A site lined with leucines, phenylalanines and tyrosines poses a problem of fit: a binder must cover these greasy side chains closely without stranding the charges and backbone carbonyls among them. Here that site lies on a mostly helical surface of a bacterial DUF6922 domain-containing protein, and the binder is a nanobody. All structures are predictions, and every change in binding is a computer's assessment of them, with nothing measured.

Target sequence: MQSNLPKNLNKYFWDTNISNLSLEKNSTYIIERLLELGDLNELEWLNKNYSKEQISKILQSSRRISPKTGNFFSIYYGIPKESLVCMKKHSI

Starting nanobody: EVQLQASGGGLVQAGGSLRLSCAASRSLKDFILNGWYRQAPGKQRELVASIEEDDETNYPDSVKGRFAISRDNAENTVYLQMNSLKPEDTAVYYCNTLDRSMGVFWGQGTQVTVSS

Folding the sequences together gives this model.
Amino acid sequence: MQSNLPKNLNKYFWDTNISNLSLEKNSTYIIERLLELGDLNELEWLNKNYSKEQISKILQSSRRISPKTGNFFSIYYGIPKESLVCMKKHSI
Amino acid sequence: EVQLQASGGGLVQAGGSLRLSCAASRSLKDFILNGWYRQAPGKQRELVASIEEDDETNYPDSVKGRFAISRDNAENTVYLQMNSLKPEDTAVYYCNTLDRSMGVFWGQGTQVTVSS
């Protein structure tokens, strides 16, 4: 099943035409953007459309997520904050 | 701002039970996730229980079936029931919460010591 993003998410993707995004092909971009910029409504949408495993993998490997976002979502998804690239080299 | 007060720790014999309490300074309805963590000397802090706002719970295998997290919205308190305690459960236990403004808050620890 091929899905496009809901139009109400348009405000988070100002740099592209949201109708051109594929949930499957653009998953890293969509997940990173919504984790960093979204609120709880966007988090609910992410959880309905992506597995915890997919989101956790992006959290662990992303260089585009801020340490604040990483700290919150490591707790939210139950992953060690030390395993996140965005946090492990910035902690003293 | 959220203040969390963890209590209920103590000394207990192996096979015993304890109930920890985490009293919050605000309504539990403001929180999207509540958790209990523990940290033994020389180890990293690890999750032992969490409860989501829809009452879905999560436990690591090391405590599954022995520990139960719950909450009482009227008392603004989250509980951790710990049964069949083992010496390996000895640690400082911390509660935390994530609120709707995407804030992270931690309580002070309460010591649990399980003697063999």
């Amino acid at each position: 099943m091929q899905s496009n993003l809901p139009k109400n998410l348009n405000k988070y993707f100002w740099d592209t035409n949201i109708s051109n995004l594929s949930l499957e092909k653009n998953s890293t971009y969509i997940i990173e953007r919504l984790l960093e910029l979204g609120d709880l409504n966007e988090l609910e949408w992410l959880n309905k459309n992506y597995s915890k495993e997919q989101i956790s993998k992006i959290l662990q490997s992303s260089r585009r997520i801020s340490p604040k976002t990483g700290n919150f979502f490591s707790i939210y998804y139950g992953i060690p904050k030390e395993s996140l690239v965005c946090m492990k080299k910035h902690s003293i | 701002e959220v203040q969390l007060q963890a209590s209920g720790g103590g000394l207990v014999q192996a096979g015993g039970s304890l109930r920890l309490s985490c009293a919050a300074s605000r309504s539990l309805k403001d929180f999207i996730l509540n958790g209990w963590y523990r940290q033994a000397p020389g180890k990293q802090r690890e999750l032992v229980a969490s409860i989501e706002e829809d009452d879905e719970t999560n436990y690591p295998d090391s405590v599954k079936g022995r520990f139960a997290i719950s909450r009482d919205n009227a008392e603004n308190t989250v509980y951790l029931q710990m049964n069949s305690l083992k010496p390996e459960d000895t640690a400082v236990y911390y509660c935390n919460t994530l609120d709707r403004s995407m804030g992270v808050f931690w309580g002070q620890g309460t010591q649990v010591t399980v003697s063999s």

Numbering runs sequentially along each chain, with no antibody scheme. In the starting design, which is the first running best, CDR3 residues L98, M102 and V104 gather around target F72, while R100 lies against target L40. CDR1 contributes I32 and L33, and framework Q44 meets target E82.

The mutant I32L+D99E is predicted to bind far worse. Binder I32 rests against target L40 and Y76, whereas D99 only grazes target F72. Both substitutions are conservative, yet the mutant cannot be placed reliably, so its contacts are unknown.

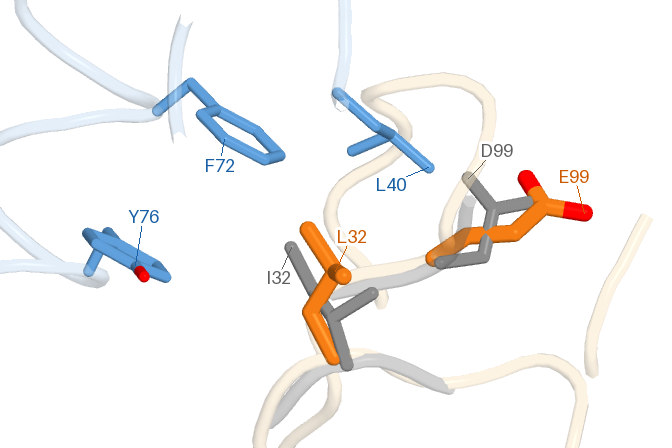
I32L+D99E near target L40, F72 and Y76, with old side chains gray, new ones orange and target residues blue. In every panel, a dashed line is a polar contact in that particular model; the description keeps to bonds found in a majority of the models.

D99N+R100Y gives a predicted loss. Binder N99 skims target F72 as the aspartate did. Y100 reaches beyond target L40 to G38, D39, L43 and F73, and hydrogen-bonds to the D39 backbone. However, binder M102 loses target F72 and F73, which may cost more than the tyrosine adds.

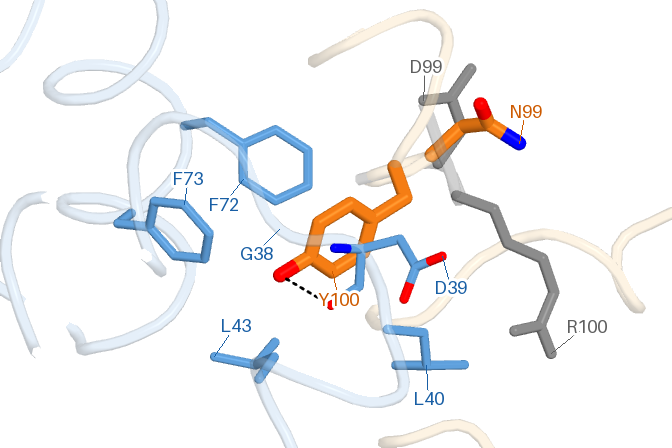
D99N+R100Y with target G38, D39, L40, L43, F72 and F73, the old binder overlaid on the new pose.

L98F+D99T is strongly disfavored by the calculation. Binder L98 nestles against target F72, I75 and Y76, where a rigid ring may not fit. With no dependable model of the mutant, the threonine cannot be ruled out as the cause.

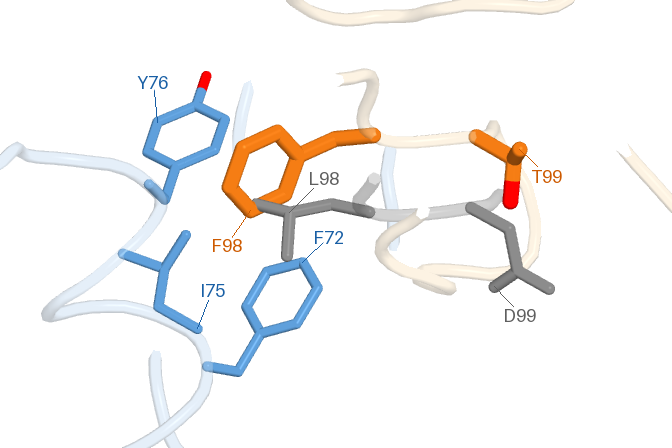
L98F+D99T beside target F72, I75 and Y76.

L98I+R100I underperforms badly in silico, and its placement is uncertain. Isoleucine matches leucine in size but branches nearer the backbone, so shape may matter at 98. The second substitution also removes the long arginine that lay along target L40.

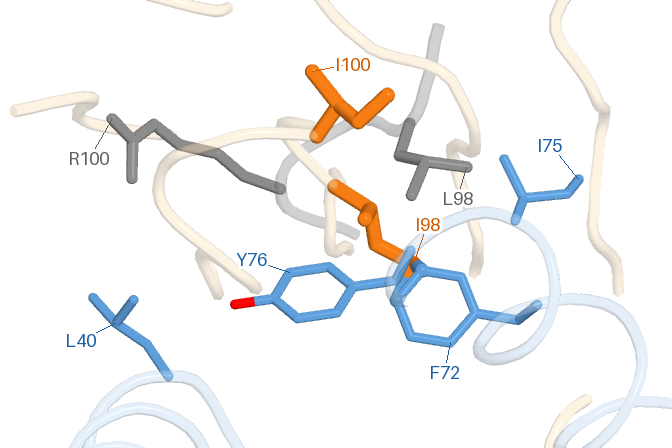
L98I+R100I with target L40, F72, I75 and Y76.

L98T+G103L brings a large predicted loss, again without a credible complex. Threonine offers the target's hydrophobic patch less carbon and a hydroxyl, while replacing G103, at the edge of target F72, may restrict the loop's backbone.

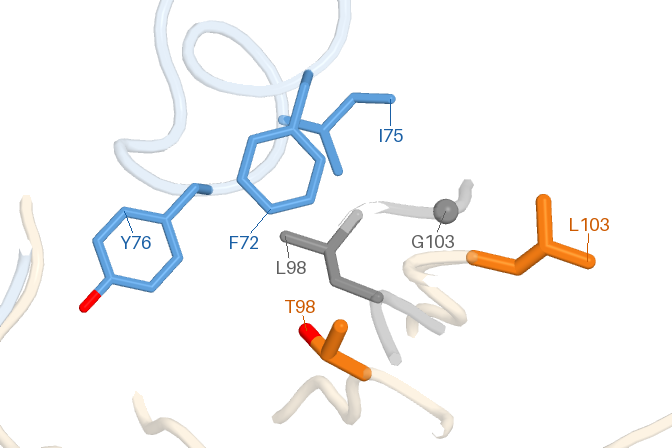
L98T+G103L near target F72, I75 and Y76.

I32Q+G103Y is predicted to bind much more weakly. A polar amide replaces the hydrocarbon against target L40 and Y76, and a bulky ring replaces glycine. Either could explain why no clear binding mode emerges.

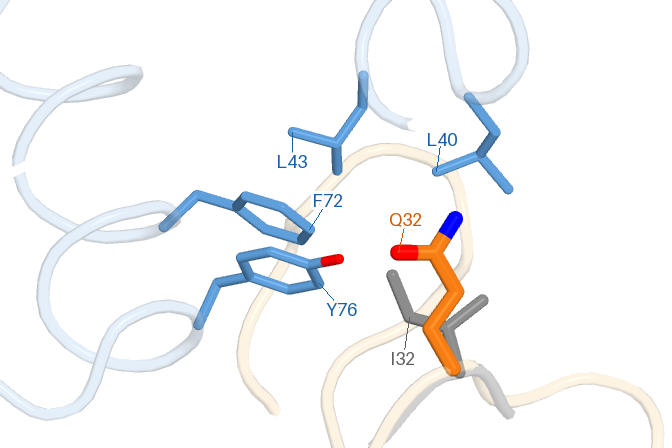
I32Q overlaid on the earlier pose, with target L40, L43, F72 and Y76.

For L33Y+M102R, predicted binding is far worse. Binder L33 touches target I75, and M102 lies across target F72 and F73. One position gains bulk and the other a charge, but the complex is too uncertain to separate their effects.

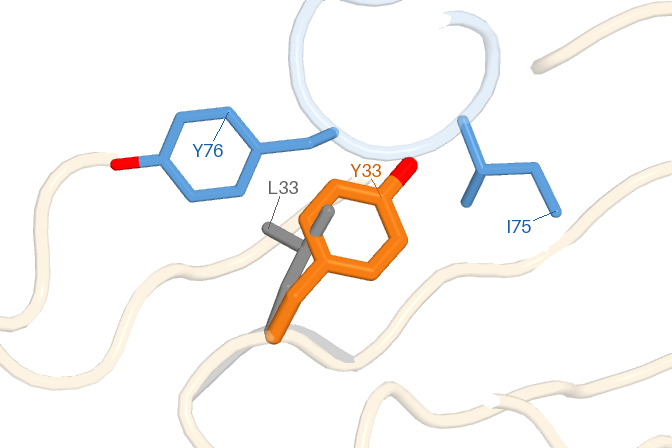
L33Y overlaid on the earlier pose, beside target I75 and Y76.

I32V+L98M is heavily disfavored in the calculation and yields no trustworthy structure. Both original side chains touch target Y76, and both replacements remain nonpolar, suggesting that hydrophobicity alone is insufficient here.

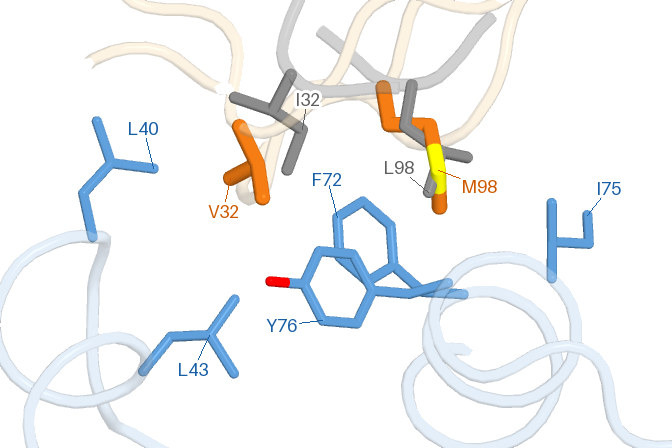
I32V+L98M among target L40, L43, F72, I75 and Y76.

With L98F+V104I, the predicted loss is large and the pose unresolved. Two residues sharing target F72 and I75 both grow, possibly crowding them. L98F has now fared poorly with two different partners, which casts suspicion on the ring.

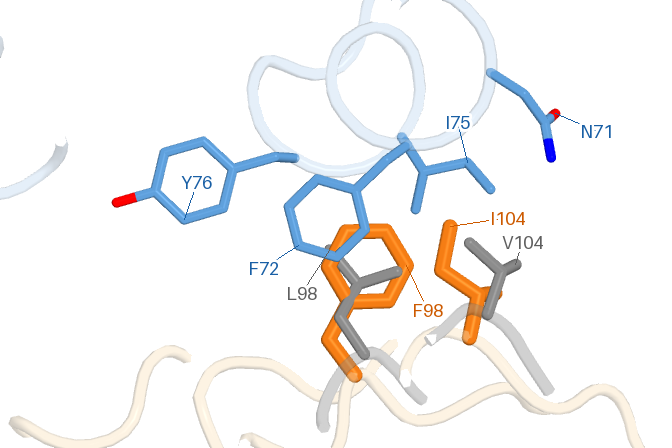
L98F+V104I overlaid on the earlier pose, with target N71, F72, I75 and Y76.

L33I+M102Q is predicted to bind far more weakly. It reshapes the side chain at target I75 and brings an amide to target F72 and F73. No reliable contacts are available to explain the result.

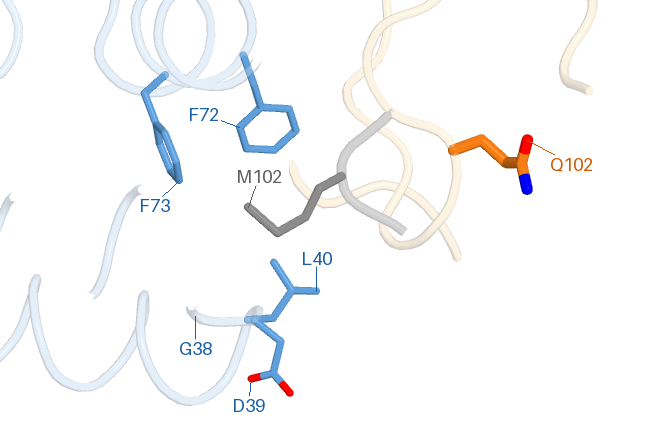
M102Q overlaid on the earlier pose, with target G38, D39, L40, F72 and F73.

I32V+M102K falls far short of the running best in silico. Valine trims the side chain facing target L40 and Y76, and lysine brings a charge near target F72 and F73. The model cannot settle on an arrangement for this pair.

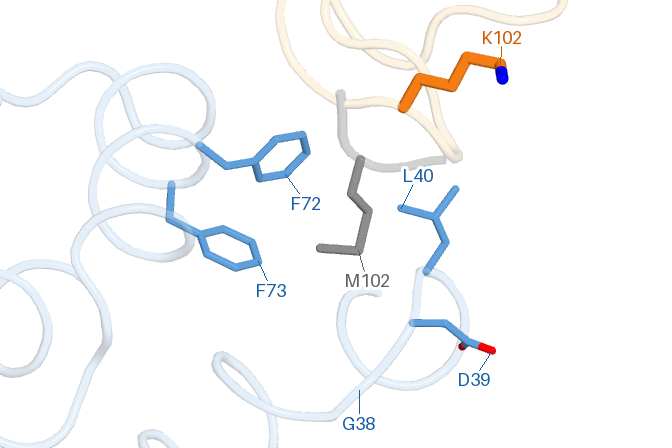
M102K overlaid on the earlier pose, with target G38, D39, L40, F72 and F73.

E52F+M102K is predicted to bind better and becomes the running best. In CDR2, E52 had no stable contact, whereas F52 sets its ring against target Y76. Binder K102 keeps methionine's contacts with target F72 and F73 and adds hydrogen bonds to the backbone of target L35 and G38. Lysine suits such a spot because its carbon chain can cover rings while its amine reaches carbonyls. Neither substitution is tested alone, but the contrast with the previous mutant shows that lysine's outcome depends on its partner.

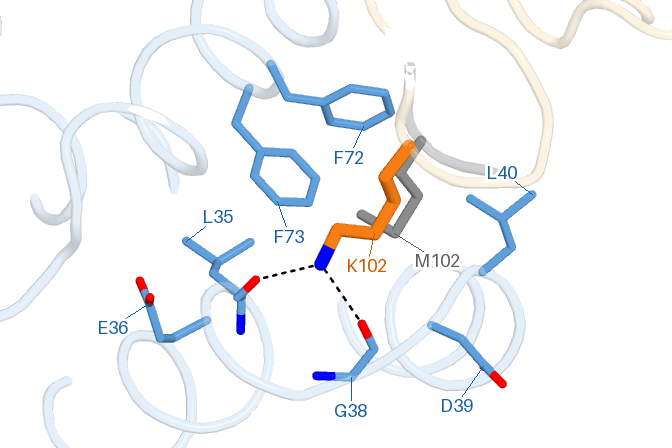
M102K with target L35, E36, G38, D39, L40, F72 and F73.

On this new background, L98W+K102L produces a large predicted loss, with no convincing pose. Tryptophan may overfill the space at target F72, I75 and Y76, and leucine cannot make lysine's hydrogen bonds.

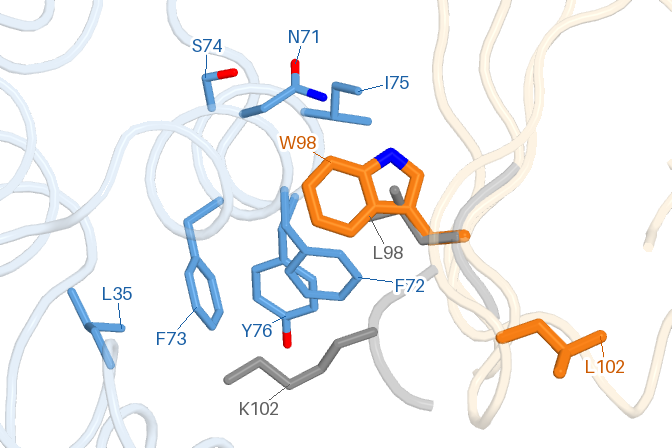
L98W+K102L overlaid on the earlier pose, with target residues including L35, F72, F73, I75 and Y76.

N58L+G103N outperforms the running best in silico and takes its place. Binder N58 had no lasting contact, while L58 brushes target K52, Y77 and G78. N103 keeps glycine's light touch on target F72 and adds another on K68. These marginal contacts do not clearly explain the gain or assign it to either substitution.

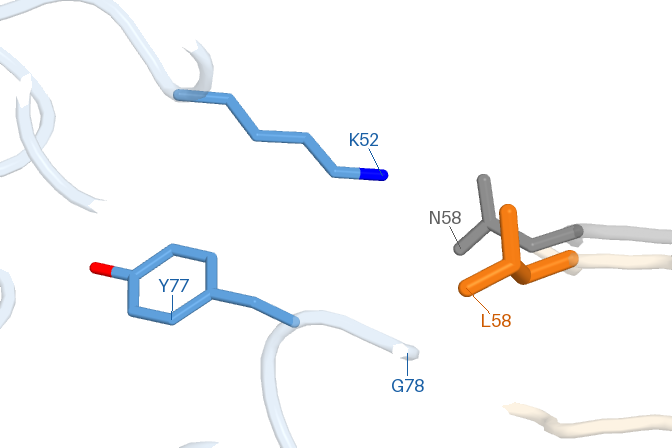
N58L near target K52, Y77 and G78.

L33G+F52W is predicted to bind more weakly. Binder L33, which by now leans on target Y76, loses that contact as glycine, while W52 meets Y76 as phenylalanine did. Elsewhere, binder N103 gains a hydrogen bond to target K68, but Q44 parts from target E82. The lost packing plausibly outweighs the new bond.

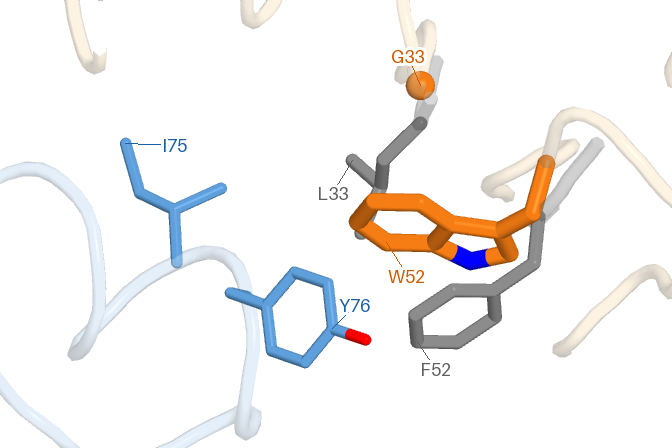
L33G+F52W beside target I75 and Y76.

I32V+K102R is disfavored by the calculation. Binder R102 reproduces lysine's ring contacts and backbone hydrogen bonds. I32, however, spans target L40, F72 and Y76 in the running best, and V32 reaches only L40. The shorter side chain is the likelier cause, consistent with both earlier I32V mutants.

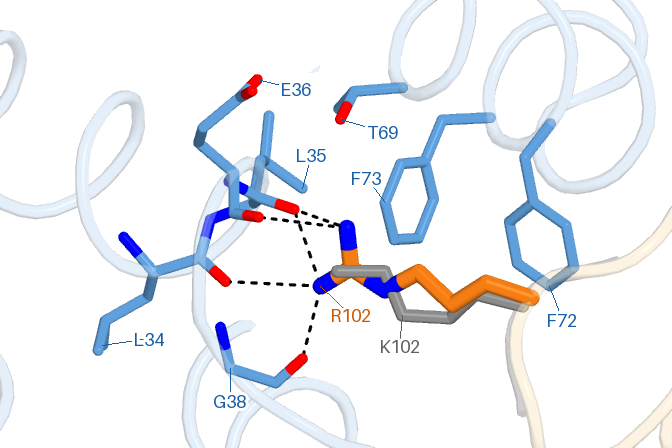
I32V+K102R, showing K102R with target residues including L35, G38, F72 and F73.

N96F+N103I is predicted to bind far worse. Binder F96 sits firmly against target I75, which asparagine only grazed, while I103 still skims target F72 but loses K68. These small contact changes do not account for so large a loss.

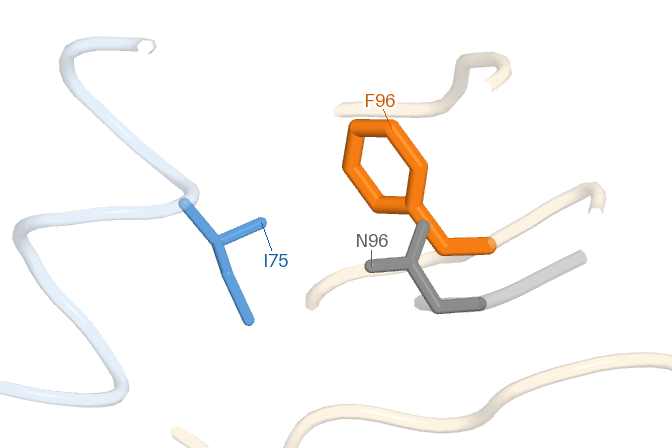
N96F beside target I75.

I32H+D99L underperforms severely in silico and has no dependable pose. Histidine puts a polar ring where isoleucine fitted among target L40, F72 and Y76. Leucine removes a carboxylate that hardly contacts the target but might help shape CDR3.

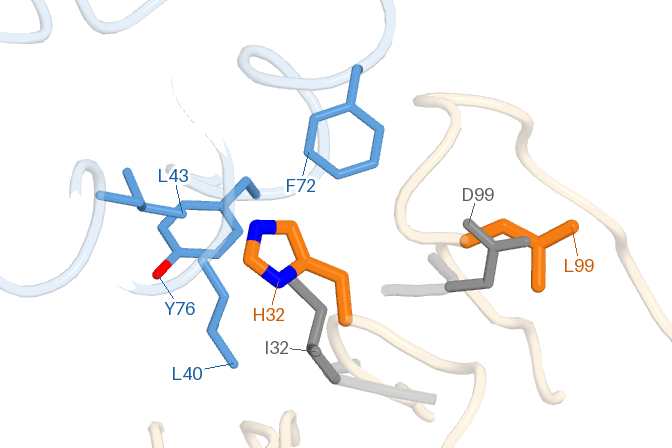
I32H+D99L with target L40, L43, F72 and Y76.

The best design overall carries E52F+N58L+M102K+G103N. It is predicted to bind far more tightly than the starting nanobody, although its modelled interface is only moderately certain.

Final nanobody: EVQLQASGGGLVQAGGSLRLSCAASRSLKDFILNGWYRQAPGKQRELVASIFEDDETLYPDSVKGRFAISRDNAENTVYLQMNSLKPEDTAVYYCNTLDRSKNVFWGQGTQVTVSS

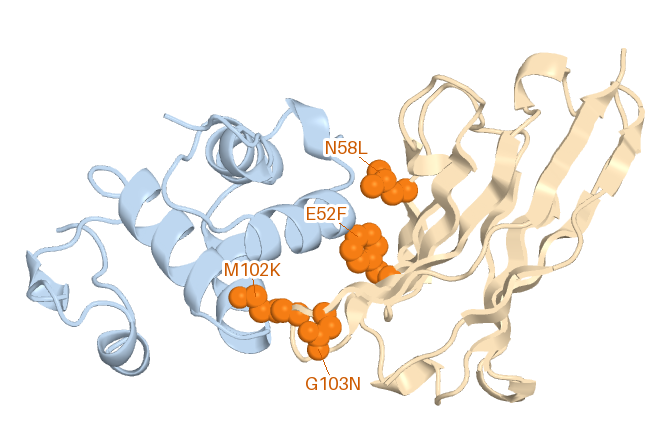
The final complex, with the target pale blue, the binder pale orange and side chains that differ from the start as orange spheres.

The predictions favor a binder that covers target L40, F72, I75 and Y76 with closely fitted aliphatic side chains: isoleucine at 32, leucine at 33 and 98, and valine at 104. Around that core, they favor phenylalanine at 52 against target Y76, and lysine at 102 to cross target F72 and F73 and bond to the backbone of L35 and G38. Binder R100 and Q44 keep their contacts with target L40 and E82, while L58 and N103 are favored as a pair at the rim.

The calculations argue against resizing or reshaping positions 32 and 98, stripping the side chain from 33, and adding contacts at the expense of those at 102. Every mutant altering D99 or putting a bulky residue at 103 is also disfavored. Because all substitutions come in pairs, these preferences remain inferences, best supported at 32 and 98, where many different replacements accompany a predicted loss.